Side-chain swaps in a minibinder against ribosomal RNA large subunit methyltransferase H

The starting design was a 94-residue helical minibinder that laid its second and third helices against bacterial ribosomal RNA large subunit methyltransferase H. All structures and outcomes here are computed predictions, plausible but untested by experiment.

Target: MRMQLLMIGKTRRPEMRAIIDDYVNRIRRSCAIEILEVRDAEAALKKLEANRAATAILLDADGRSFDSNAFAKWLGELRDRGTRQVIFICGNADGFPESLRERVSQRISLSAMTLSHELVRAVLAEQIYRAFAILSGSPYPK

Starting design: MSELKKEVLEHFENIIEALEKAAKESKIAKELLKTAKKWKKEVKKMEEIDLEALENAMAVLAFIAEIAIEKGEDELETAYFYVEILIKYLKENQ

This is the structural model for those sequences.
């Protein structure tokens, strides 16, 4: 299973970018993962259209809530089903336009607490890292 | 106000004070300070604190502070210490 963090807009603060990159590097020990920054939601839609087989998920405050164990279990189930690629979509300060919300039906929320868009990116990376730490102890039997 | 909520808010006060000092020299601390102040207000408004959600959020702050300290921003050490104390308190009350 491969993962892509599709970010709408650049992470502008260099200190936040460094932290997000450090998390992603740690995740690479468990899973192939990349960051892709696109200019806007229109560019994000083009990427999704070019990869219709991928499981795409919006990081949205109104999405399905997960605790860390449930998120790890859900991510493990995607891997065990043979999902080839998961794309997590992180918005900019303006959120997501209706065209993107209509295209991507799966929405998740990883925090009940209010987060800036750059902090959402760090939270996502932390939760993915934590999920693989949880999963590393007991994947099976099939 | 419950005793649990009062205690959590006191931990936030300690974290915020440490972040205010660190924010004089650290851009990371300035960002964390804005976030911690917002979260303190959100906790004040909650009838019941979602302890696991708050613990997960505090773990992100702790990790960001830890990475910044590893990169030489030692002014974040006091804030990191108080964040870890709150995480421990939240775990003990679940």
């Amino acid at each position: 299973m491969r993962m892509q963090l599709l970010m709408i807009g650049k992470t502008r603060r260099p200190e936040m970018r460094a932290i997000i990159d450090d998390y992603v590097n740690r995740i690479r020990r468990s899973c192939a993962i990349e960051i892709l920054e696109v200019r806007d939601a229109e560019a994000a839609l083009k990427k999704l259209e070019a990869n219709r087989a991928a499981t795409a998920i919006l990081l949205d405050a109104d999405g399905r809530s997960f605790d860390s164990n449930a998120f790890a279990k859900w991510l493990g189930e995607l891997r065990d089903r043979g999902t080839r690629q998961v794309i997590f979509i992180c918005g900019n300060a303006d959120g997501f336009p209706e065209s993107l919300r209509e295209r991507v039906s799966q929405r998740i929320s990883l925090s009940a607490m209010t987060l800036s868009h750059e902090l959402v990116r760090a939270v996502l990376a932390e939760q993915i890292y934590r999920a693989f730490a949880i999963l590393s102890g007991s994947p099976y039997p099939k | 106000m419950s005793e649990l909520k009062k205690e959590v808010l006191e931990h936030f006060e300690n974290i915020i004070e440490a972040l205010e000092k660190a924010a004089k020299e650290s851009k990371i601390a300035k960002e964390l300070l804005k976030t911690a102040k917002k979260w303190k207000k959100e906790v004040k408004k909650m009838e019941e604190i979602d302890l696991e959600a708050l613990e997960n959020a505090m773990a992100v702050l702790a990790f960001i502070a830890e990475i910044a300290i590893e990169k030489g921003e030692d002014e974040l050490e006091t804030a990191y210490f108080y964040v870890e104390i709150l995480i421990k308190y939240l775990k003990e009350n679940q």

On binder helix 2, Trp39 and Glu42 met the target's Met113–Leu115 loop, and Glu31 formed a salt bridge with target Arg13. On binder helix 3, Leu54 and Ala57 lay against target Met113, Val60 against target Val123, and Ile64 and Ile67 against target Ile19.

Trial 1. Binder helix 3 took glutamate in place of Ile67, which touched target Ile19, and leucine in place of Lys71, which had no steady partner. The pair was predicted to bind far more tightly and became the running best. Glu67 kept the contact and hydrogen-bonded to target Tyr23, despite the target's nearby Asp22, while Leu71 grazed the same helix. The hydrogen bond may have contributed, though neither swap was tested alone.

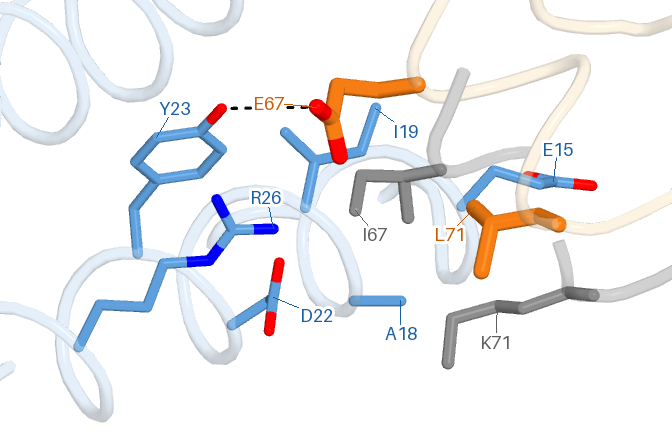
Glutamate and leucine in place of Ile67 and Lys71 near target Ile19, Asp22 and Tyr23, with old side chains gray, new ones orange and target residues blue. Here and below, any dashes link polar atoms that lie close in one sampled model; the discussion ignores those that don't recur across predictions.

Trial 2. Tryptophan went in place of binder Glu31, which bonded to target Arg13 and Ser116, and phenylalanine in place of Ala53, which skimmed target Ala112 and Met113. The result was a far poorer predicted binder. Both rings found target surface to lean on, but that apparently could not repay the lost salt bridge and hydrogen bond.

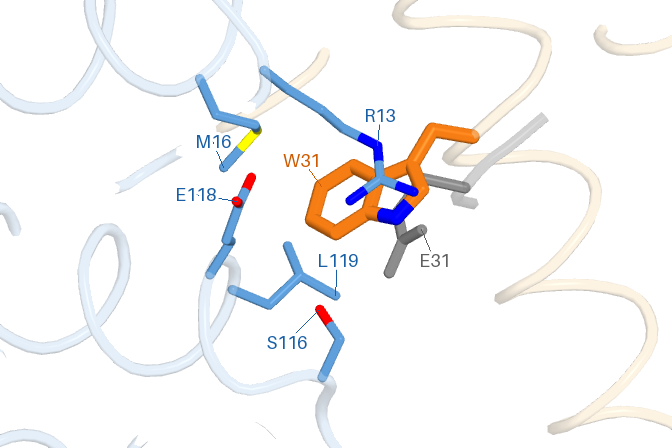
Tryptophan in place of Glu31, with target Arg13, Met16 and Leu119.

Trial 3. Binder helix 2 received aspartate in place of Glu42, hydrogen-bonded to target Thr114, and lysine in place of Val43, which brushed target Met113. This was computed to be strongly unfavorable. The binder could not be placed reliably; perhaps aspartate fell short of its partner, or lysine suited the methionine poorly.

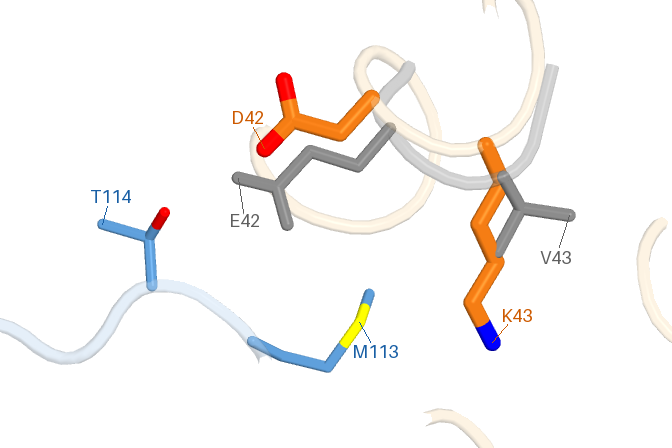
Aspartate and lysine in place of Glu42 and Val43, overlaid on the earlier pose by target Met113 and Thr114.

Trial 4. The binder carried phenylalanine in place of Trp39, which held the target's Met113–Leu115 loop, and glutamate in place of Phe63, which touched target Ile19, Tyr23, Ala122 and Glu126. It was predicted to bind far more weakly. No trustworthy pose emerged, possibly because tryptophan's hydrogen bond was gone and a new acid would face target Glu126.

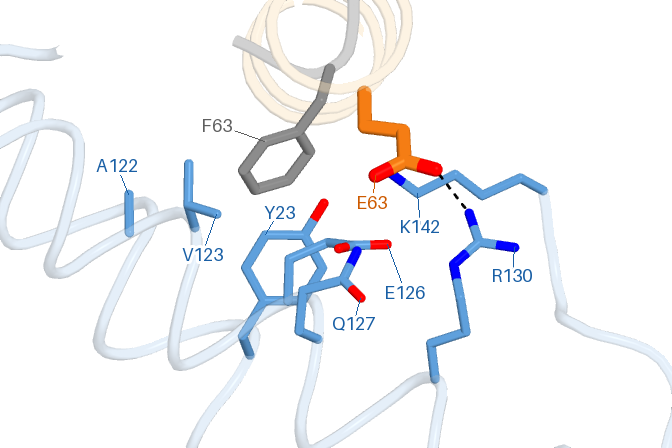
Glutamate in place of Phe63, with target Tyr23, Glu126 and Arg130.

Trial 5. Proline went in place of binder Lys27, which grazed target Glu15, and isoleucine in place of Glu67, the partner of target Tyr23. The swaps were expected to hurt. The pose shifted, and Ile67 touched only target Ile19. Either the missing hydrogen bond or proline's strain on helix 2 could have been responsible.

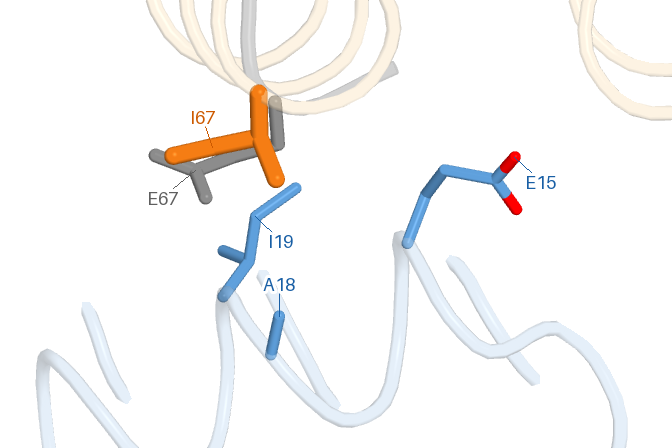
Isoleucine in place of Glu67 near target Ala18 and Ile19, with the old binder overlaid on the new pose.

Trial 6. The binder took aspartate in place of Glu31, paired with target Arg13; phenylalanine in place of Leu32, brushing target Leu119; and alanine in place of loop residue Glu73, near target Glu15. Together they were computed to be very unfavorable. In a shifted pose, Asp31 kept the salt bridge but lost target Ser116 and sat near target Glu118, a possible repulsion. The other two made no lasting contact.

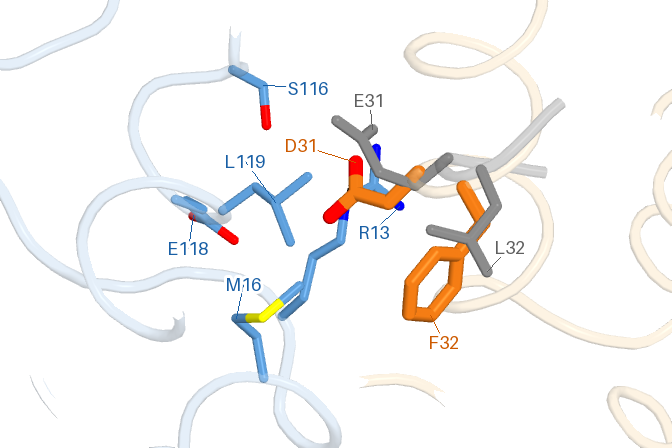
Aspartate and phenylalanine in place of Glu31 and Leu32, with target Arg13, Glu118 and Leu119.

Trial 7. The swaps were arginine in place of binder Glu31, glutamine in place of Met46 and serine in place of Val60, which had met target Arg13, Met113 and Val123, respectively. Predicted binding was far weaker. The pose was uncertain, but setting arginine against arginine while making two hydrophobic contacts polar was plausibly costly.

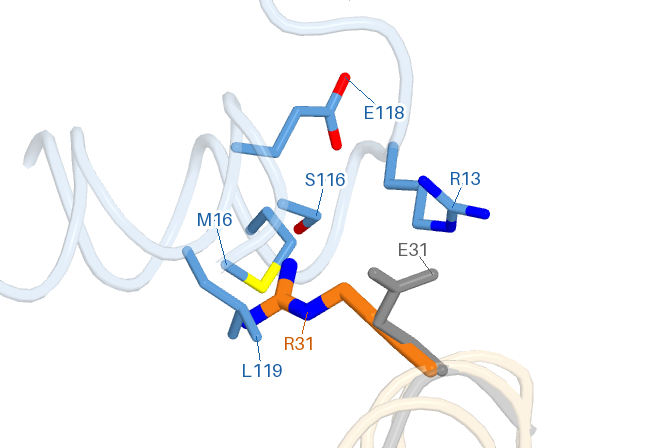
Arginine in place of Glu31, overlaid on the earlier pose by target Arg13 and Ser116.

Trial 8. Isoleucine went in place of binder Thr35, which rested on target Leu119, and valine in place of Ala57, which rested on target Met113. This made a much poorer predicted binder. No dependable placement was found; one or both sites may have lacked room for a larger side chain.

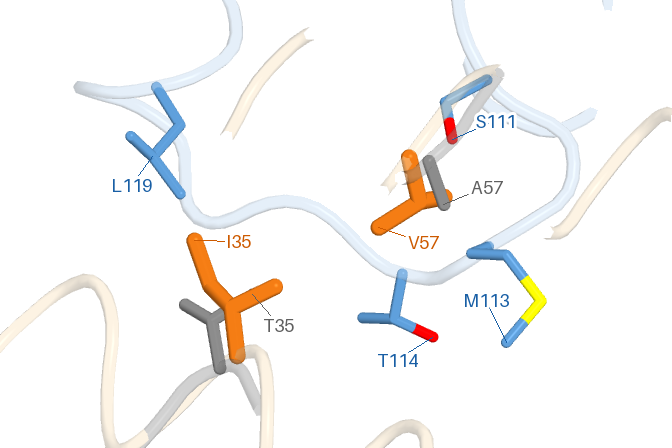
Isoleucine and valine in place of Thr35 and Ala57, overlaid on the earlier pose by target Met113 and Leu119.

Trial 9. Binder helix 2 took valine in place of Leu32, which skimmed target Leu119, and leucine in place of Glu42, which engaged target Met113 and Thr114. The pair was expected to hurt badly. Val32 had no steady partner, and Leu42 kept the methionine contact but could not hydrogen-bond to the threonine, probably part of the cost.

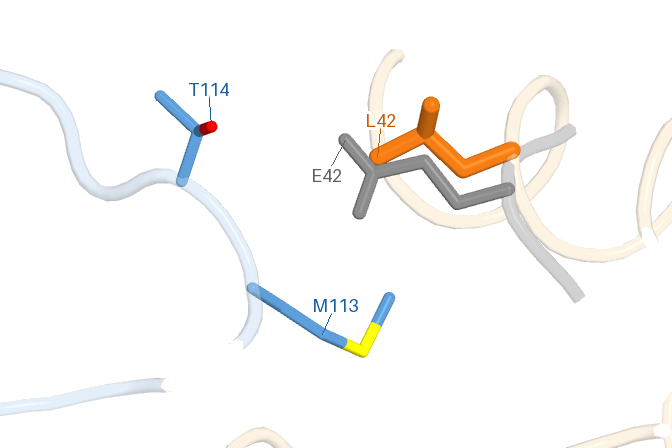
Leucine in place of Glu42, with target Met113 and Thr114.

Trial 10. Tryptophan went in place of binder Glu42, bonded to target Thr114, and leucine in place of Ala53, lightly touching target Ala112 and Met113. The variant was predicted to bind much more weakly. Both new side chains lay on target Met113, but the hydrogen bond vanished again, suggesting that bulk was no substitute.

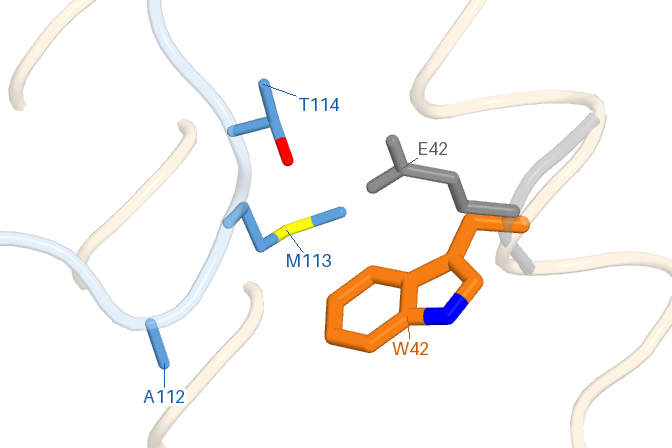
Tryptophan in place of Glu42, with target Ala112, Met113 and Thr114.

Trial 11. The binder received phenylalanine in place of Trp39, hydrogen-bonded to the backbone of target Thr114, and leucine in place of Glu67, hydrogen-bonded to target Tyr23. The combination was computed to be highly unfavorable. Both positions kept their packing partners and lost their hydrogen bonds, so at least one bond probably mattered.

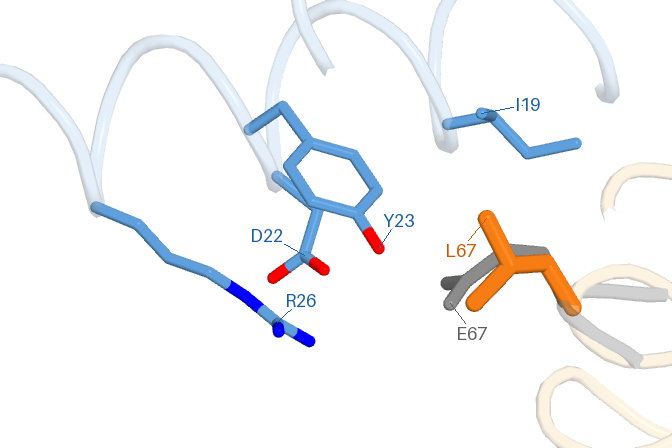
Leucine in place of Glu67, with target Ile19 and Tyr23.

Trial 12. Proline went in place of binder Phe63, which spanned target Ile19, Tyr23, Ala122 and Glu126, and phenylalanine in place of Leu86, off the interface on helix 4. A far poorer predicted binder resulted. Pro63 touched target Glu126 and made a backbone hydrogen bond to target Tyr23, but covered less surface and likely strained helix 3.

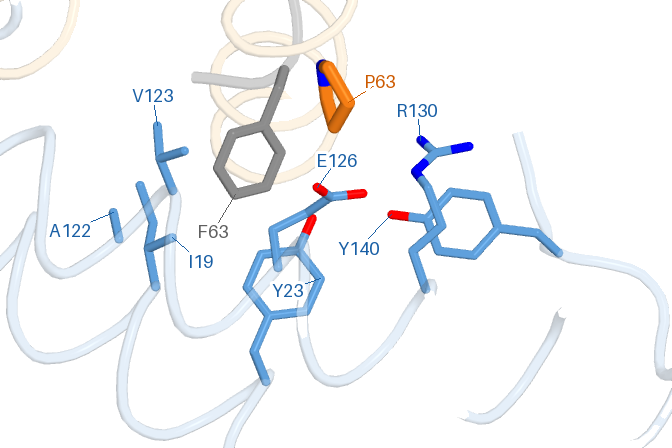
Proline in place of Phe63, with target Tyr23, Ala122 and Glu126.

Trial 13. The lone swap was glutamate in place of Lys5, on binder helix 1 and without a steady target contact. It was expected to help and joined the running best. Glu5 had no partner either, although binder Ile28 now reached target Met16. The contacts did not readily explain the gain.

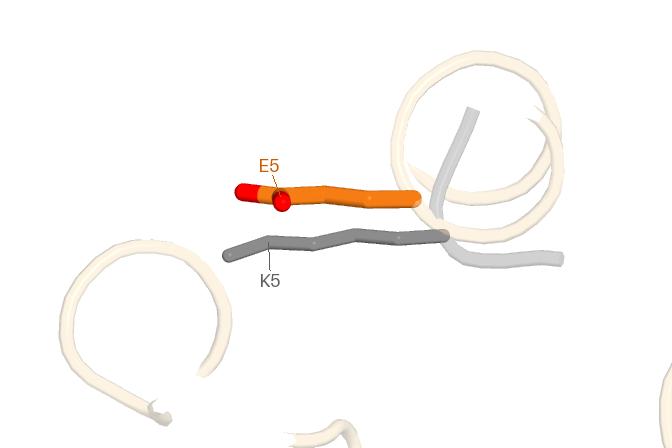
Glutamate in place of Lys5, with no target residue close enough to draw.

Trial 14. The binder took serine in place of Ile28, which touched target Glu15 and Met16; lysine in place of Ala59, which had no target partner; and leucine in place of Val60, which touched target Val123. This design was predicted to bind more tightly and became the running best. Leu60 added target Gln127, whereas Ser28 only grazed the target and Lys59 stayed free. Leucine's reach was a plausible cause, though not isolated.

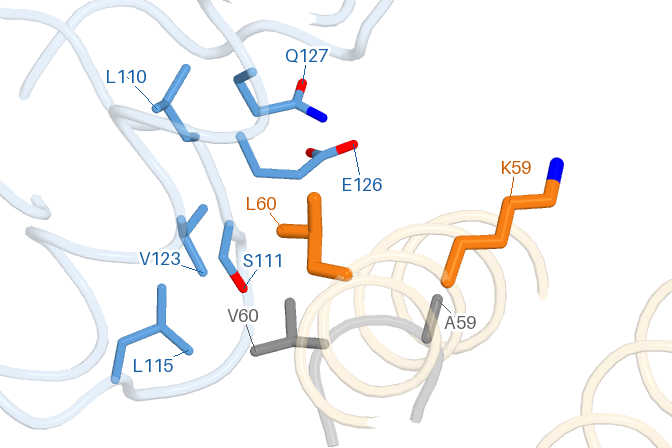
Leucine and lysine in place of Val60 and Ala59, with target Val123 and Gln127.

Trial 15. Methionine went in place of binder Leu60, which lay on target Val123 and Gln127. This single swap was computed to be strongly unfavorable. Met60 kept both contacts and added target Leu110, so the contacts did not explain the loss. Perhaps the flexible chain fitted less well than branched leucine.

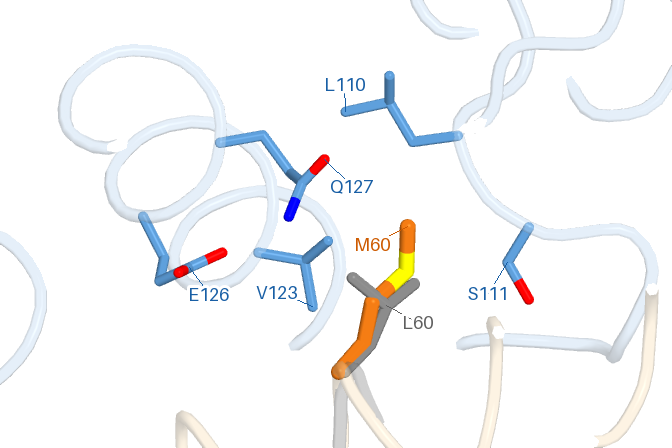
Methionine in place of Leu60, with target Leu110, Val123 and Gln127.

Trial 16. The binder carried phenylalanine in place of Trp39, against the target's Met113–Leu115 loop, and glutamate in place of Ile69, off the interface on helix 3. These were expected to hurt severely. The model settled on no convincing pose. The indole's hydrogen bond was necessarily lost, and the new charge may have disturbed the binder's fold.

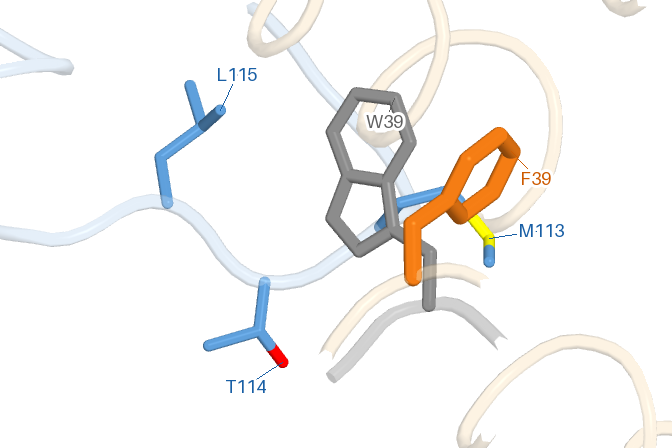
Phenylalanine in place of Trp39, overlaid on the earlier pose by target Met113, Thr114 and Leu115.

Trial 17. Leucines went in place of binder Lys27, on target Glu15, and Phe63, by now on target Glu126 and Arg130. Phenylalanine went in place of Glu67, by now salt-bridged to target Arg26. The design was a much poorer predicted binder. Leu27 lost contact, Leu63 met target Tyr23, and Phe67 kept only target Ile19. Losing the salt bridge probably contributed.

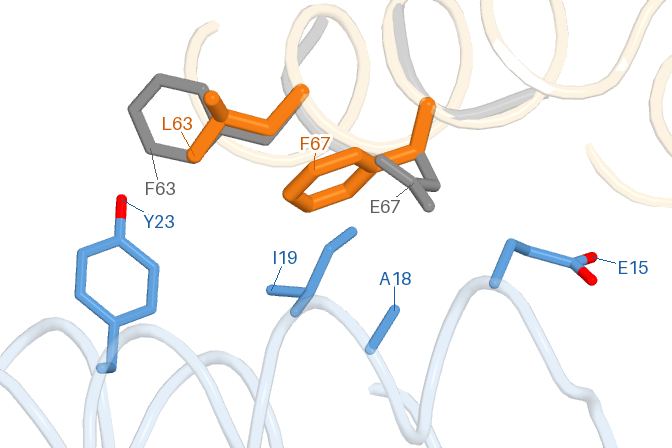
Phenylalanine and leucine in place of Glu67 and Phe63 near target Ile19 and Tyr23, with the old binder overlaid on the new pose.

The best design came from trial 14 and was predicted to bind far more tightly than the start, through a confidently modelled interface. It carried Glu5, Ser28, Lys59, Leu60, Glu67 and Leu71.

Final design: MSELEKEVLEHFENIIEALEKAAKESKSAKELLKTAKKWKKEVKKMEEIDLEALENAMKLLAFIAEEAIELGEDELETAYFYVEILIKYLKENQ

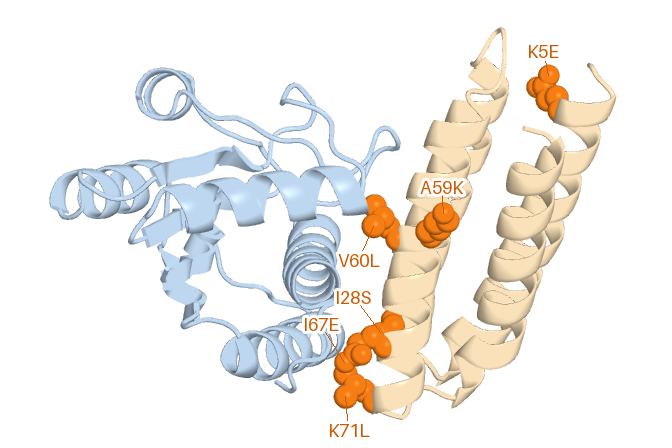
The final complex, with the target pale blue, the binder pale orange and side chains changed from the start as orange spheres.

Against this target, the predictions favored hydrophobic packing flanked by specific polar bonds. On binder helix 2, that meant Glu31 for target Arg13 and Ser116, a compact Thr35 on target Leu119, and Trp39 and Glu42 hydrogen-bonding to target Thr114. Binder Met46, Leu54 and a small Ala57 surrounded target Met113. Further along helix 3, they favored Leu60 on target Val123 and Gln127, Phe63 on target Glu126 and Arg130, aliphatic Ile64 and Leu71 around target Ile19, and Glu67 by target Tyr23 and Arg26.

The predictions disfavored trading the hydrogen-bonding side chains for purely hydrophobic ones, shortening binder Glu31 or Glu42, adding bulk beside target Met113, and putting proline in the interface helices. Those lessons rested on combined swaps; only the penalty for methionine in place of binder Leu60 was seen in isolation.